# A nanobody at a loop and helix junction of a PqqD family protein

A surface that mixes hydrocarbon, charged groups and exposed backbone poses a double problem. A binder must cover the nonpolar parts closely while compensating any polar group that it takes away from water. This case concerned such a site on a PqqD family protein from an Oscillospiraceae bacterium, with a nanobody (VHH) as the binder. All structures and outcomes were model predictions, and none was tested experimentally.

Target sequence: MHIKDGFTVKNLQGQMTVVAEKGIDNTIVLTETALFLWKMLENGNPTKSEMLNALLDNFEISTVLALGDIDVFLRTMRENGIIEE

Starting nanobody: QVQLVESGGGLVQAGGSLRLSCAASGYTLNVFERGWFRQAPGKEREGVAAMNLYDGSALYADSVKGRFTISRDKGKNTVYLQMDSLKPEDTATYYCAAIELLPDGGIRVHWGQGTQVTVSS

Residues were numbered sequentially along each chain, without an antibody numbering scheme. On the target, a loop containing Ile61 and Ser62 led into a helix bearing Thr63, Val64, Leu65, Leu67 and, farther along, Asp71, Val72 and Arg75. Leu52, Asn53 and Asp57 lay in the preceding helical stretch.

At each step, a script introduced mutations into the baseline, meaning the best design so far, which was initially the starting nanobody.

## The residues facing target Thr63, Val64 and Leu67

The sequence containing I99L was predicted to bind the target far more loosely than the baseline. Binder Ile99, in CDR3, had rested against target Thr63 and Val64, whereas the leucine variant could not be placed reliably on the target. Leucine has the same size and similar hydrophobicity but branches one carbon farther from the backbone, so shape probably mattered here. Ile99 was retained.

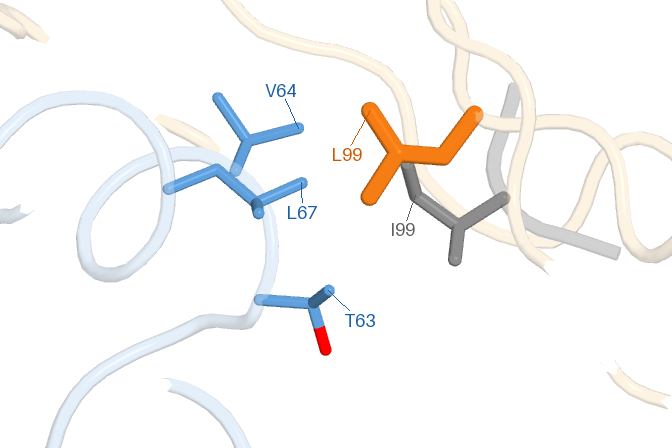
I99L beside target Thr63, Val64 and Leu67, with the old side chain in gray, the new one in orange and target residues in blue. These views use one predicted model apiece and draw its polar contacts as dashes; the text goes by what most predictions agree on, which may be fewer bonds.

The next step, V109W, gave a complex expected to be much weaker than the baseline. Val109 in the binder's CDR3 had only grazed target Leu67. A larger side chain can turn such a marginal contact into useful packing, but tryptophan left the binding geometry uncertain. Its rigid indole may not have fitted the available space, and the mutation was dropped.

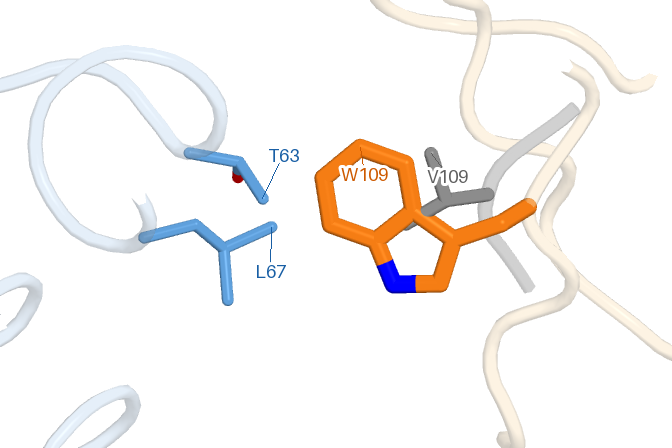
V109W overlaid on the baseline pose, near target Thr63 and Leu67.

Under F32Y and E33R together, the computed affinity moved sharply downward. In the binder's CDR1, Phe32 had brushed target Thr63, while Glu33 had lain against Ser62 and Thr63 and hydrogen-bonded to the backbone of Thr63 and Val64. The first turn of a helix exposes amide NH groups, which a carboxylate can satisfy and an arginine side chain cannot. This was a plausible reason why no dependable complex emerged, although the tyrosine may have contributed. Neither mutation was kept.

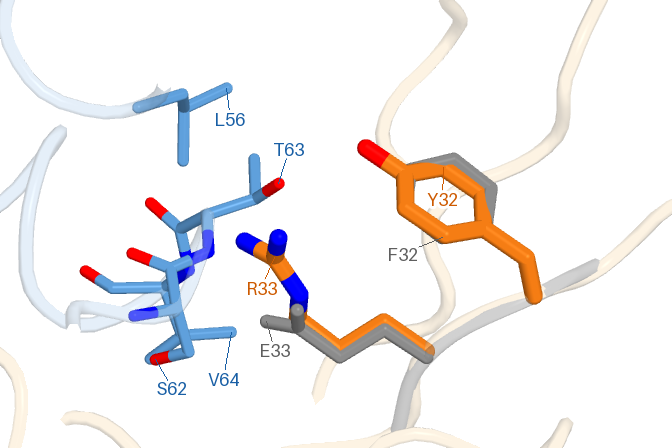
F32Y and E33R overlaid on the baseline pose, with target Leu56, Ser62, Thr63 and Val64.

With N30S and I99F, the modeled association seemed to deteriorate. Binder Asn30, in CDR1, had made no persistent target contact, so suspicion fell on the flat ring that replaced Ile99 against target Thr63 and Val64. The variant's placement was too uncertain to confirm a poor fit, and the baseline stood.

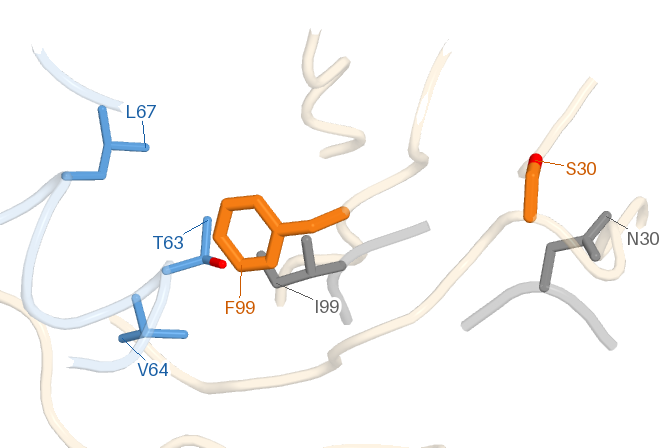
N30S and I99F, shown with target Thr63, Val64 and Leu67.

Had the binder taken on D55R and I99F, the predicted result would have been a loss of binding. Binder Asp55, in CDR2, had no lasting partner on the target, and no new contacts could be assigned to either mutated residue. The recurrence of a loss with phenylalanine pointed toward position 99, though I99F was never examined alone. This pair was also discarded.

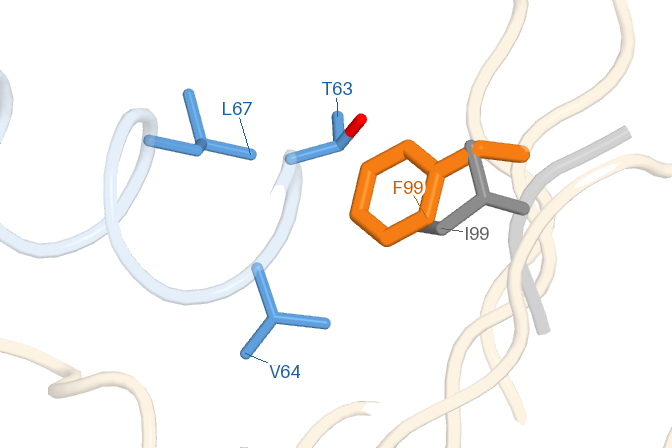
I99F beside target Thr63, Val64 and Leu67.

## Around the first turn of the target helix

The modeled complex suggested that E33T greatly loosened binding relative to the baseline. This step isolated binder position 33, and without the glutamate there was no well-defined pose. Threonine can form hydrogen bonds, but it is shorter and neutral, and it probably could not take over the bonds to the backbone of target Thr63 and Val64. Glu33 stayed.

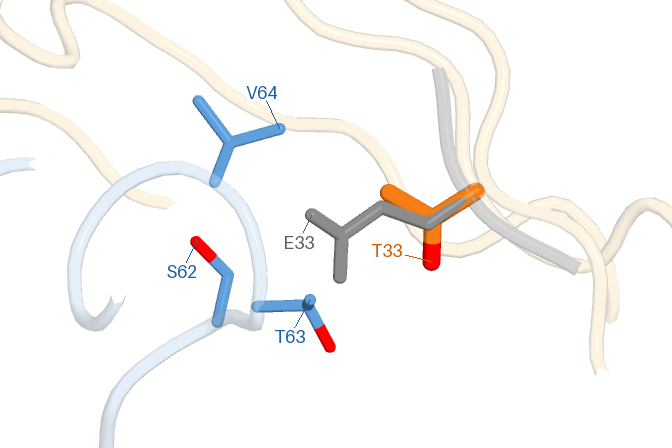
E33T overlaid on the baseline pose, near target Ser62, Thr63 and Val64.

The sequence containing E33L was computed to bind much more loosely. Leucine preserved roughly the bulk of binder Glu33 but offered no acceptor to the target backbone, and its contacts could not be established. Covering amide groups with hydrocarbon costs them their water without compensation, which may explain why size was not enough. The mutation was rejected.

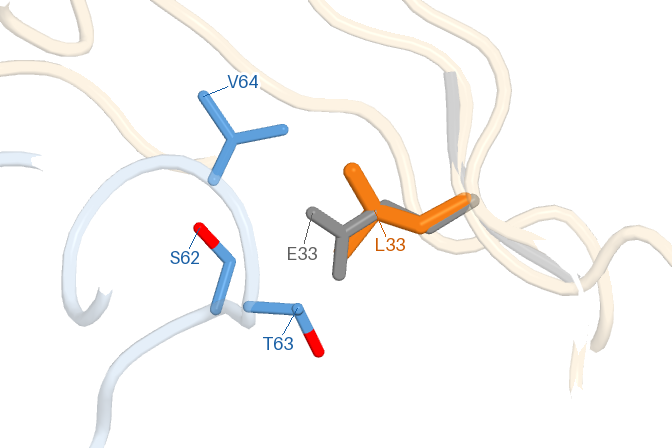
E33L overlaid on the baseline pose, near target Ser62, Thr63 and Val64.

For A50L, the prediction was a far weaker hold than the baseline's. The methyl group of binder Ala50, in CDR2, had sat against target Val64, and the leucine variant found no clear arrangement. Where a methyl already reaches its partner, added carbon can push the surfaces apart, so crowding was a reasonable inference. Alanine was kept.

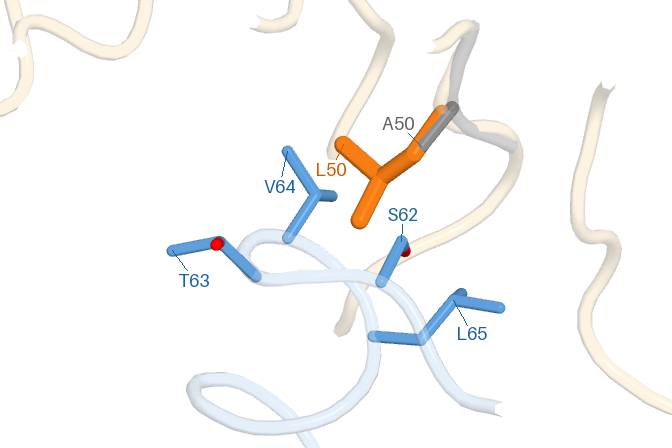
A50L overlaid on the baseline pose, with target Ser62 through Leu65.

Under E33L and L59K, the predicted affinity fell steeply. The binder lost its carboxylate at position 33, and a flexible cation replaced Leu59 of CDR2, which had leaned on target Ile61 and Ser62. The resulting pose was unreliable and the pair was set aside. Because E33L alone had produced a large loss, the step said little about lysine.

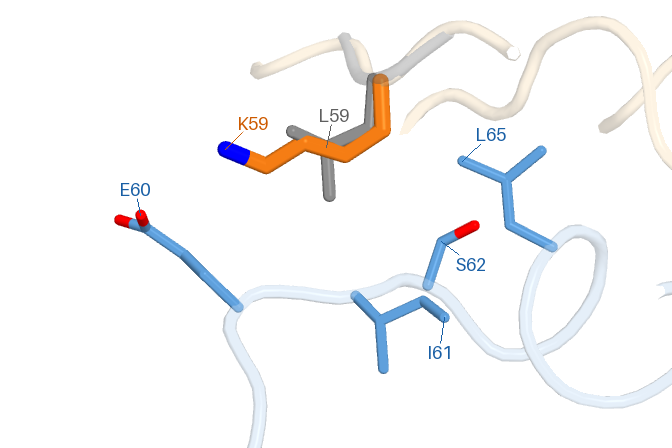
L59K overlaid on the baseline pose, with target Glu60, Ile61, Ser62 and Leu65.

With G35E and I107L, the computed association appeared to deteriorate severely. Binder Gly35, in CDR1, had lain just within reach of target Val64, and Ile107, in CDR3, had contacted target Leu52. Glutamate may have forced bulk and charge against a nonpolar group, or leucine may have spoiled the fit to Leu52. No trustworthy structure separated these explanations, and neither mutation was carried forward.

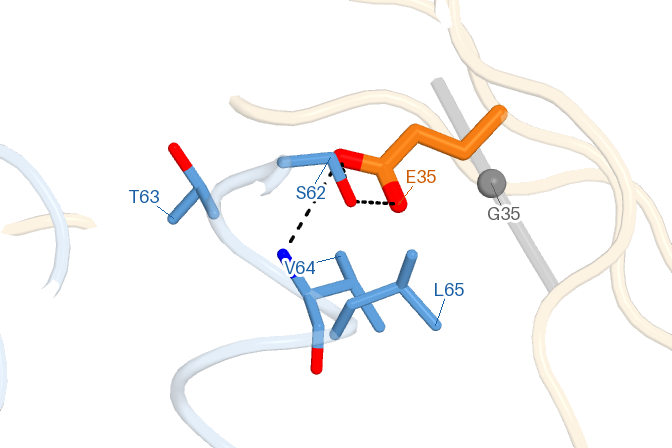
G35E beside target Ser62 through Leu65.

Adopting G35Y would, by prediction, have brought a large loss of binding. Tyrosine put a bulky ring where binder Gly35 had only skimmed target Val64, and the nanobody's position became ill-defined. Both replacements tried here were much larger than glycine, which was consistent with a shortage of room. The baseline was unchanged.

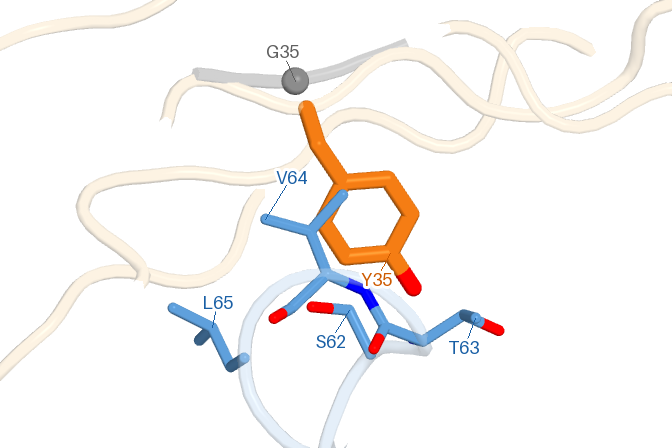
G35Y overlaid on the baseline pose, with target Ser62 through Leu65.

## The target's Ser62 loop and the adjoining helix face

Modeling suggested that L59R with I107S loosened binding greatly. Both mutations exchanged binder hydrocarbon for polar groups, the first beside target Ile61 and Ser62 and the second beside Leu52, and no credible pose resulted. A cation may have been unwelcome near the partially positive amino end of the helix, while serine offered little to cover Leu52. The effects could not be separated, and both mutations were dropped.

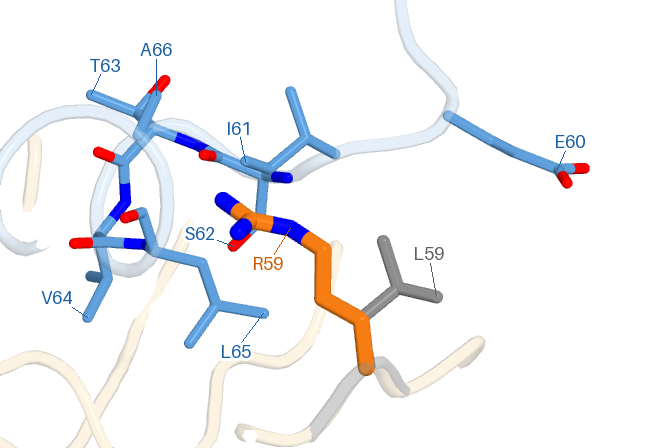
L59R overlaid on the baseline pose, with target Glu60 through Ala66.

The sequence containing I99Y was expected to bind far more loosely. Tyrosine replaced the compact binder side chain that had met target Thr63 and Val64, leaving the new contacts unresolved. As with phenylalanine, the ring probably matched this surface poorly, and the hydroxyl may have added a cost of burial. Isoleucine remained.

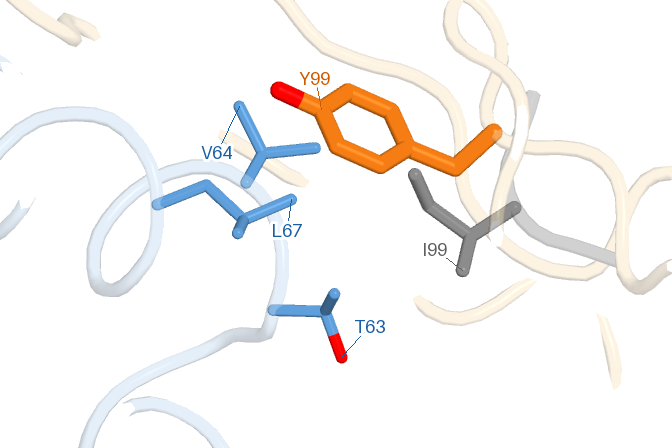
I99Y beside target Thr63, Val64 and Leu67.

For L59D, the prediction was tighter binding than the baseline's. Binder Leu59 had simply rested on target Ile61 and Ser62. Asp59 gave up the Ile61 contact, hydrogen-bonded to both the backbone and the side chain of Ser62, and lay against Ser62 and Leu65. A short carboxylate apparently suited this polar loop better than hydrocarbon did, perhaps helped by the nearby amino end of the helix. The L59D variant became the baseline.

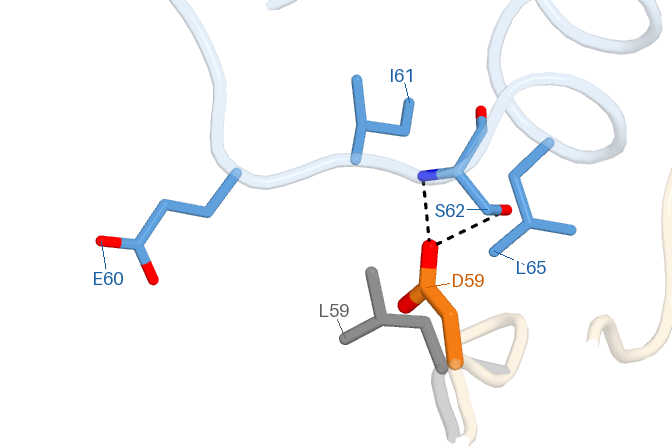
L59D beside target Glu60, Ile61, Ser62 and Leu65.

Under F32N and I99R, the modeled affinity dropped far below that of the new baseline. In that complex, binder Phe32 had pressed against target Thr63, and Ile99 against Thr63 and Val64. Substituting an amide and a long cation presumably removed nonpolar cover from this turn, but the variant had no settled pose and neither mutation could be singled out. Both were discarded.

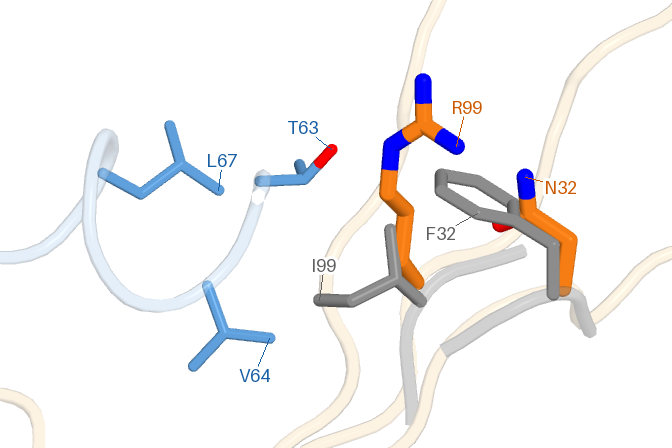
F32N and I99R, shown with target Thr63, Val64 and Leu67.

With I99V, the predicted association seemed to weaken. Binder Val99 still touched target Thr63 but had lost isoleucine's contact with Val64. Valine keeps the same branching and is one carbon smaller, so that carbon probably supplied the reach to Val64. The baseline kept Ile99.

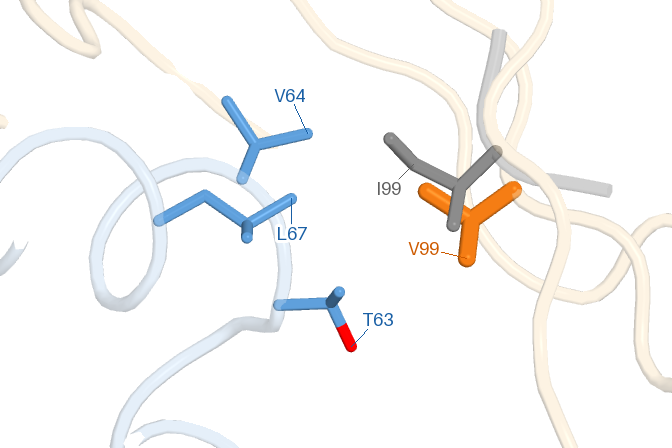
I99V beside target Thr63, Val64 and Leu67.

Had the binder acquired E33S, the expected result would have been a large loss of binding. Binder Glu33 had contacted target Ser62, Thr63 and Val64 while maintaining its hydrogen bonds to the helix backbone. Serine was probably too short to do the same, and the variant could not be positioned with confidence. Asp59 apparently did not make Glu33 dispensable, and the glutamate stayed.

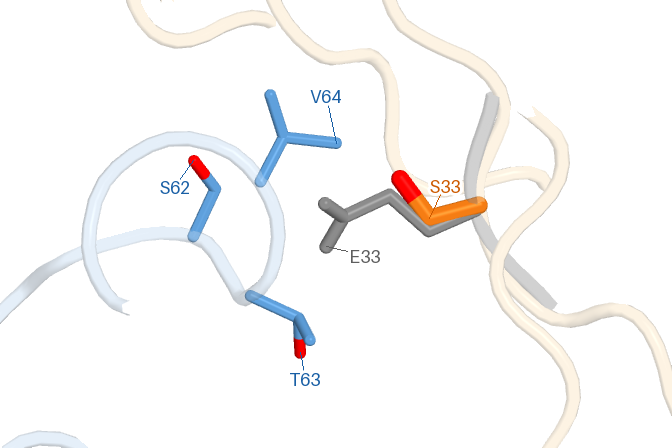
E33S overlaid on the baseline pose, near target Ser62, Thr63 and Val64.

The model indicated that E33L with I99H loosened binding greatly relative to the baseline. Target Thr63 and Val64 had received backbone hydrogen bonds from binder Glu33 and nonpolar contact from Ile99. Leucine could not supply the former, and a polar imidazole was probably a poor source of the latter. The geometry was indeterminate, histidine's share of the loss was unknown, and the pair was rejected.

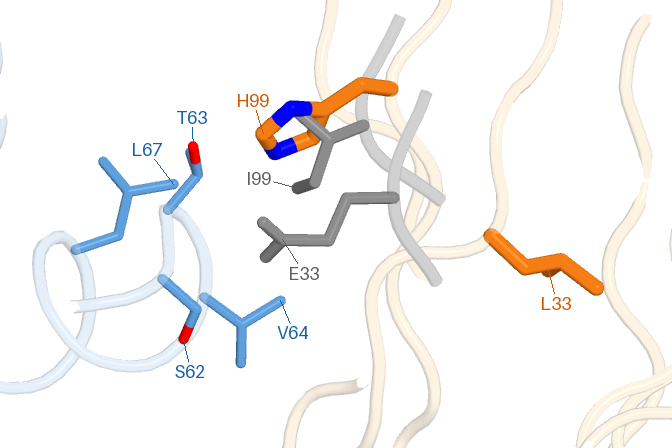
E33L and I99H overlaid on the baseline pose, with target Ser62, Thr63, Val64 and Leu67.

## CDR3 and the neighboring target helix

The sequence containing G105R and G106R was predicted to bind more tightly than the baseline. Neither glycine in the binder's CDR3 had held a steady contact. Arg105 formed a salt bridge with target Asp57, lay against Asn53 and hydrogen-bonded to it through its own backbone, while Arg106 found no lasting partner. The contacts suggested that Arg105 extended the interface to a complementary charge, although Arg106 could have contributed through loop shape or overall charge. Both mutations were carried forward.

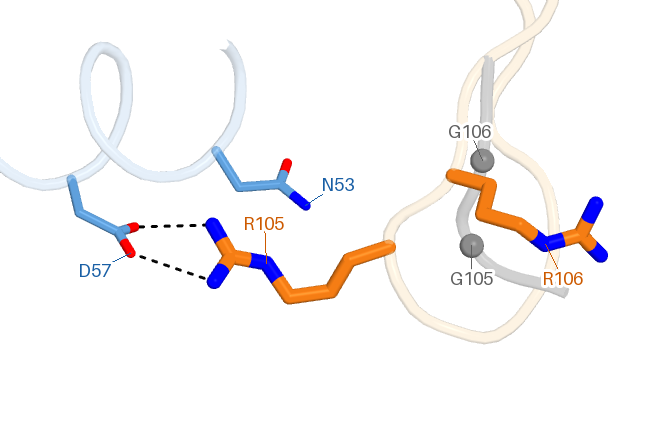
G105R and G106R, shown with target Asn53 and Asp57.

## The interface as a whole

The best design overall combined L59D, G105R and G106R. It was predicted to bind far better than the starting nanobody, with moderate confidence in the modeled interface.

Final nanobody: QVQLVESGGGLVQAGGSLRLSCAASGYTLNVFERGWFRQAPGKEREGVAAMNLYDGSADYADSVKGRFTISRDKGKNTVYLQMDSLKPEDTATYYCAAIELLPDRRIRVHWGQGTQVTVSS

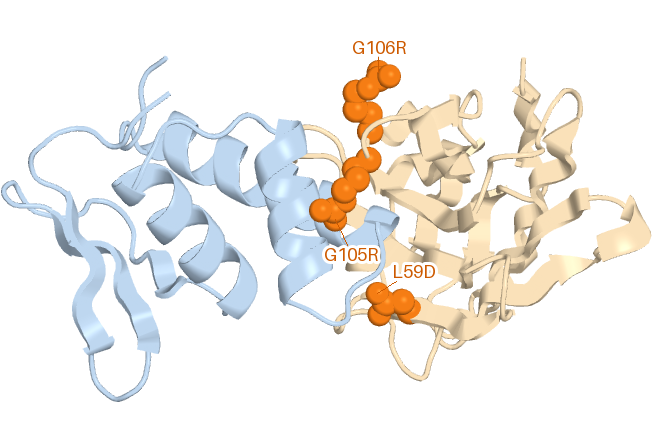
The whole final complex, with the target in pale blue, the binder in pale orange and the side chains that differ from the start as orange spheres.

The predictions favored a binder that placed carboxylates where the target's loop entered its helix: Glu33 for the backbone of Thr63 and Val64, and Asp59 for Ser62. Around target Val64 they favored closely sized side chains, with isoleucine at binder position 99 and very small residues at 35 and 50. At the edge they favored the arginine pair at 105 and 106, of which Arg105 reached target Asn53 and Asp57.

Other contacts completed the modeled interface without being probed individually. Binder Phe32 met target Thr63, and Ile107 met Leu52. From the framework, Phe37 covered target Val64 and Leu67, while Glu44 formed a salt bridge with Arg75 despite lying near the like charge of Asp71.

The predictions argued against removing the carboxylate at binder position 33, shortening or reshaping Ile99, and adding bulk at 35, 50 or 109. They favored preserving the close nonpolar fit and adding polar partners where the target offered a hydrogen bond donor or an opposite charge.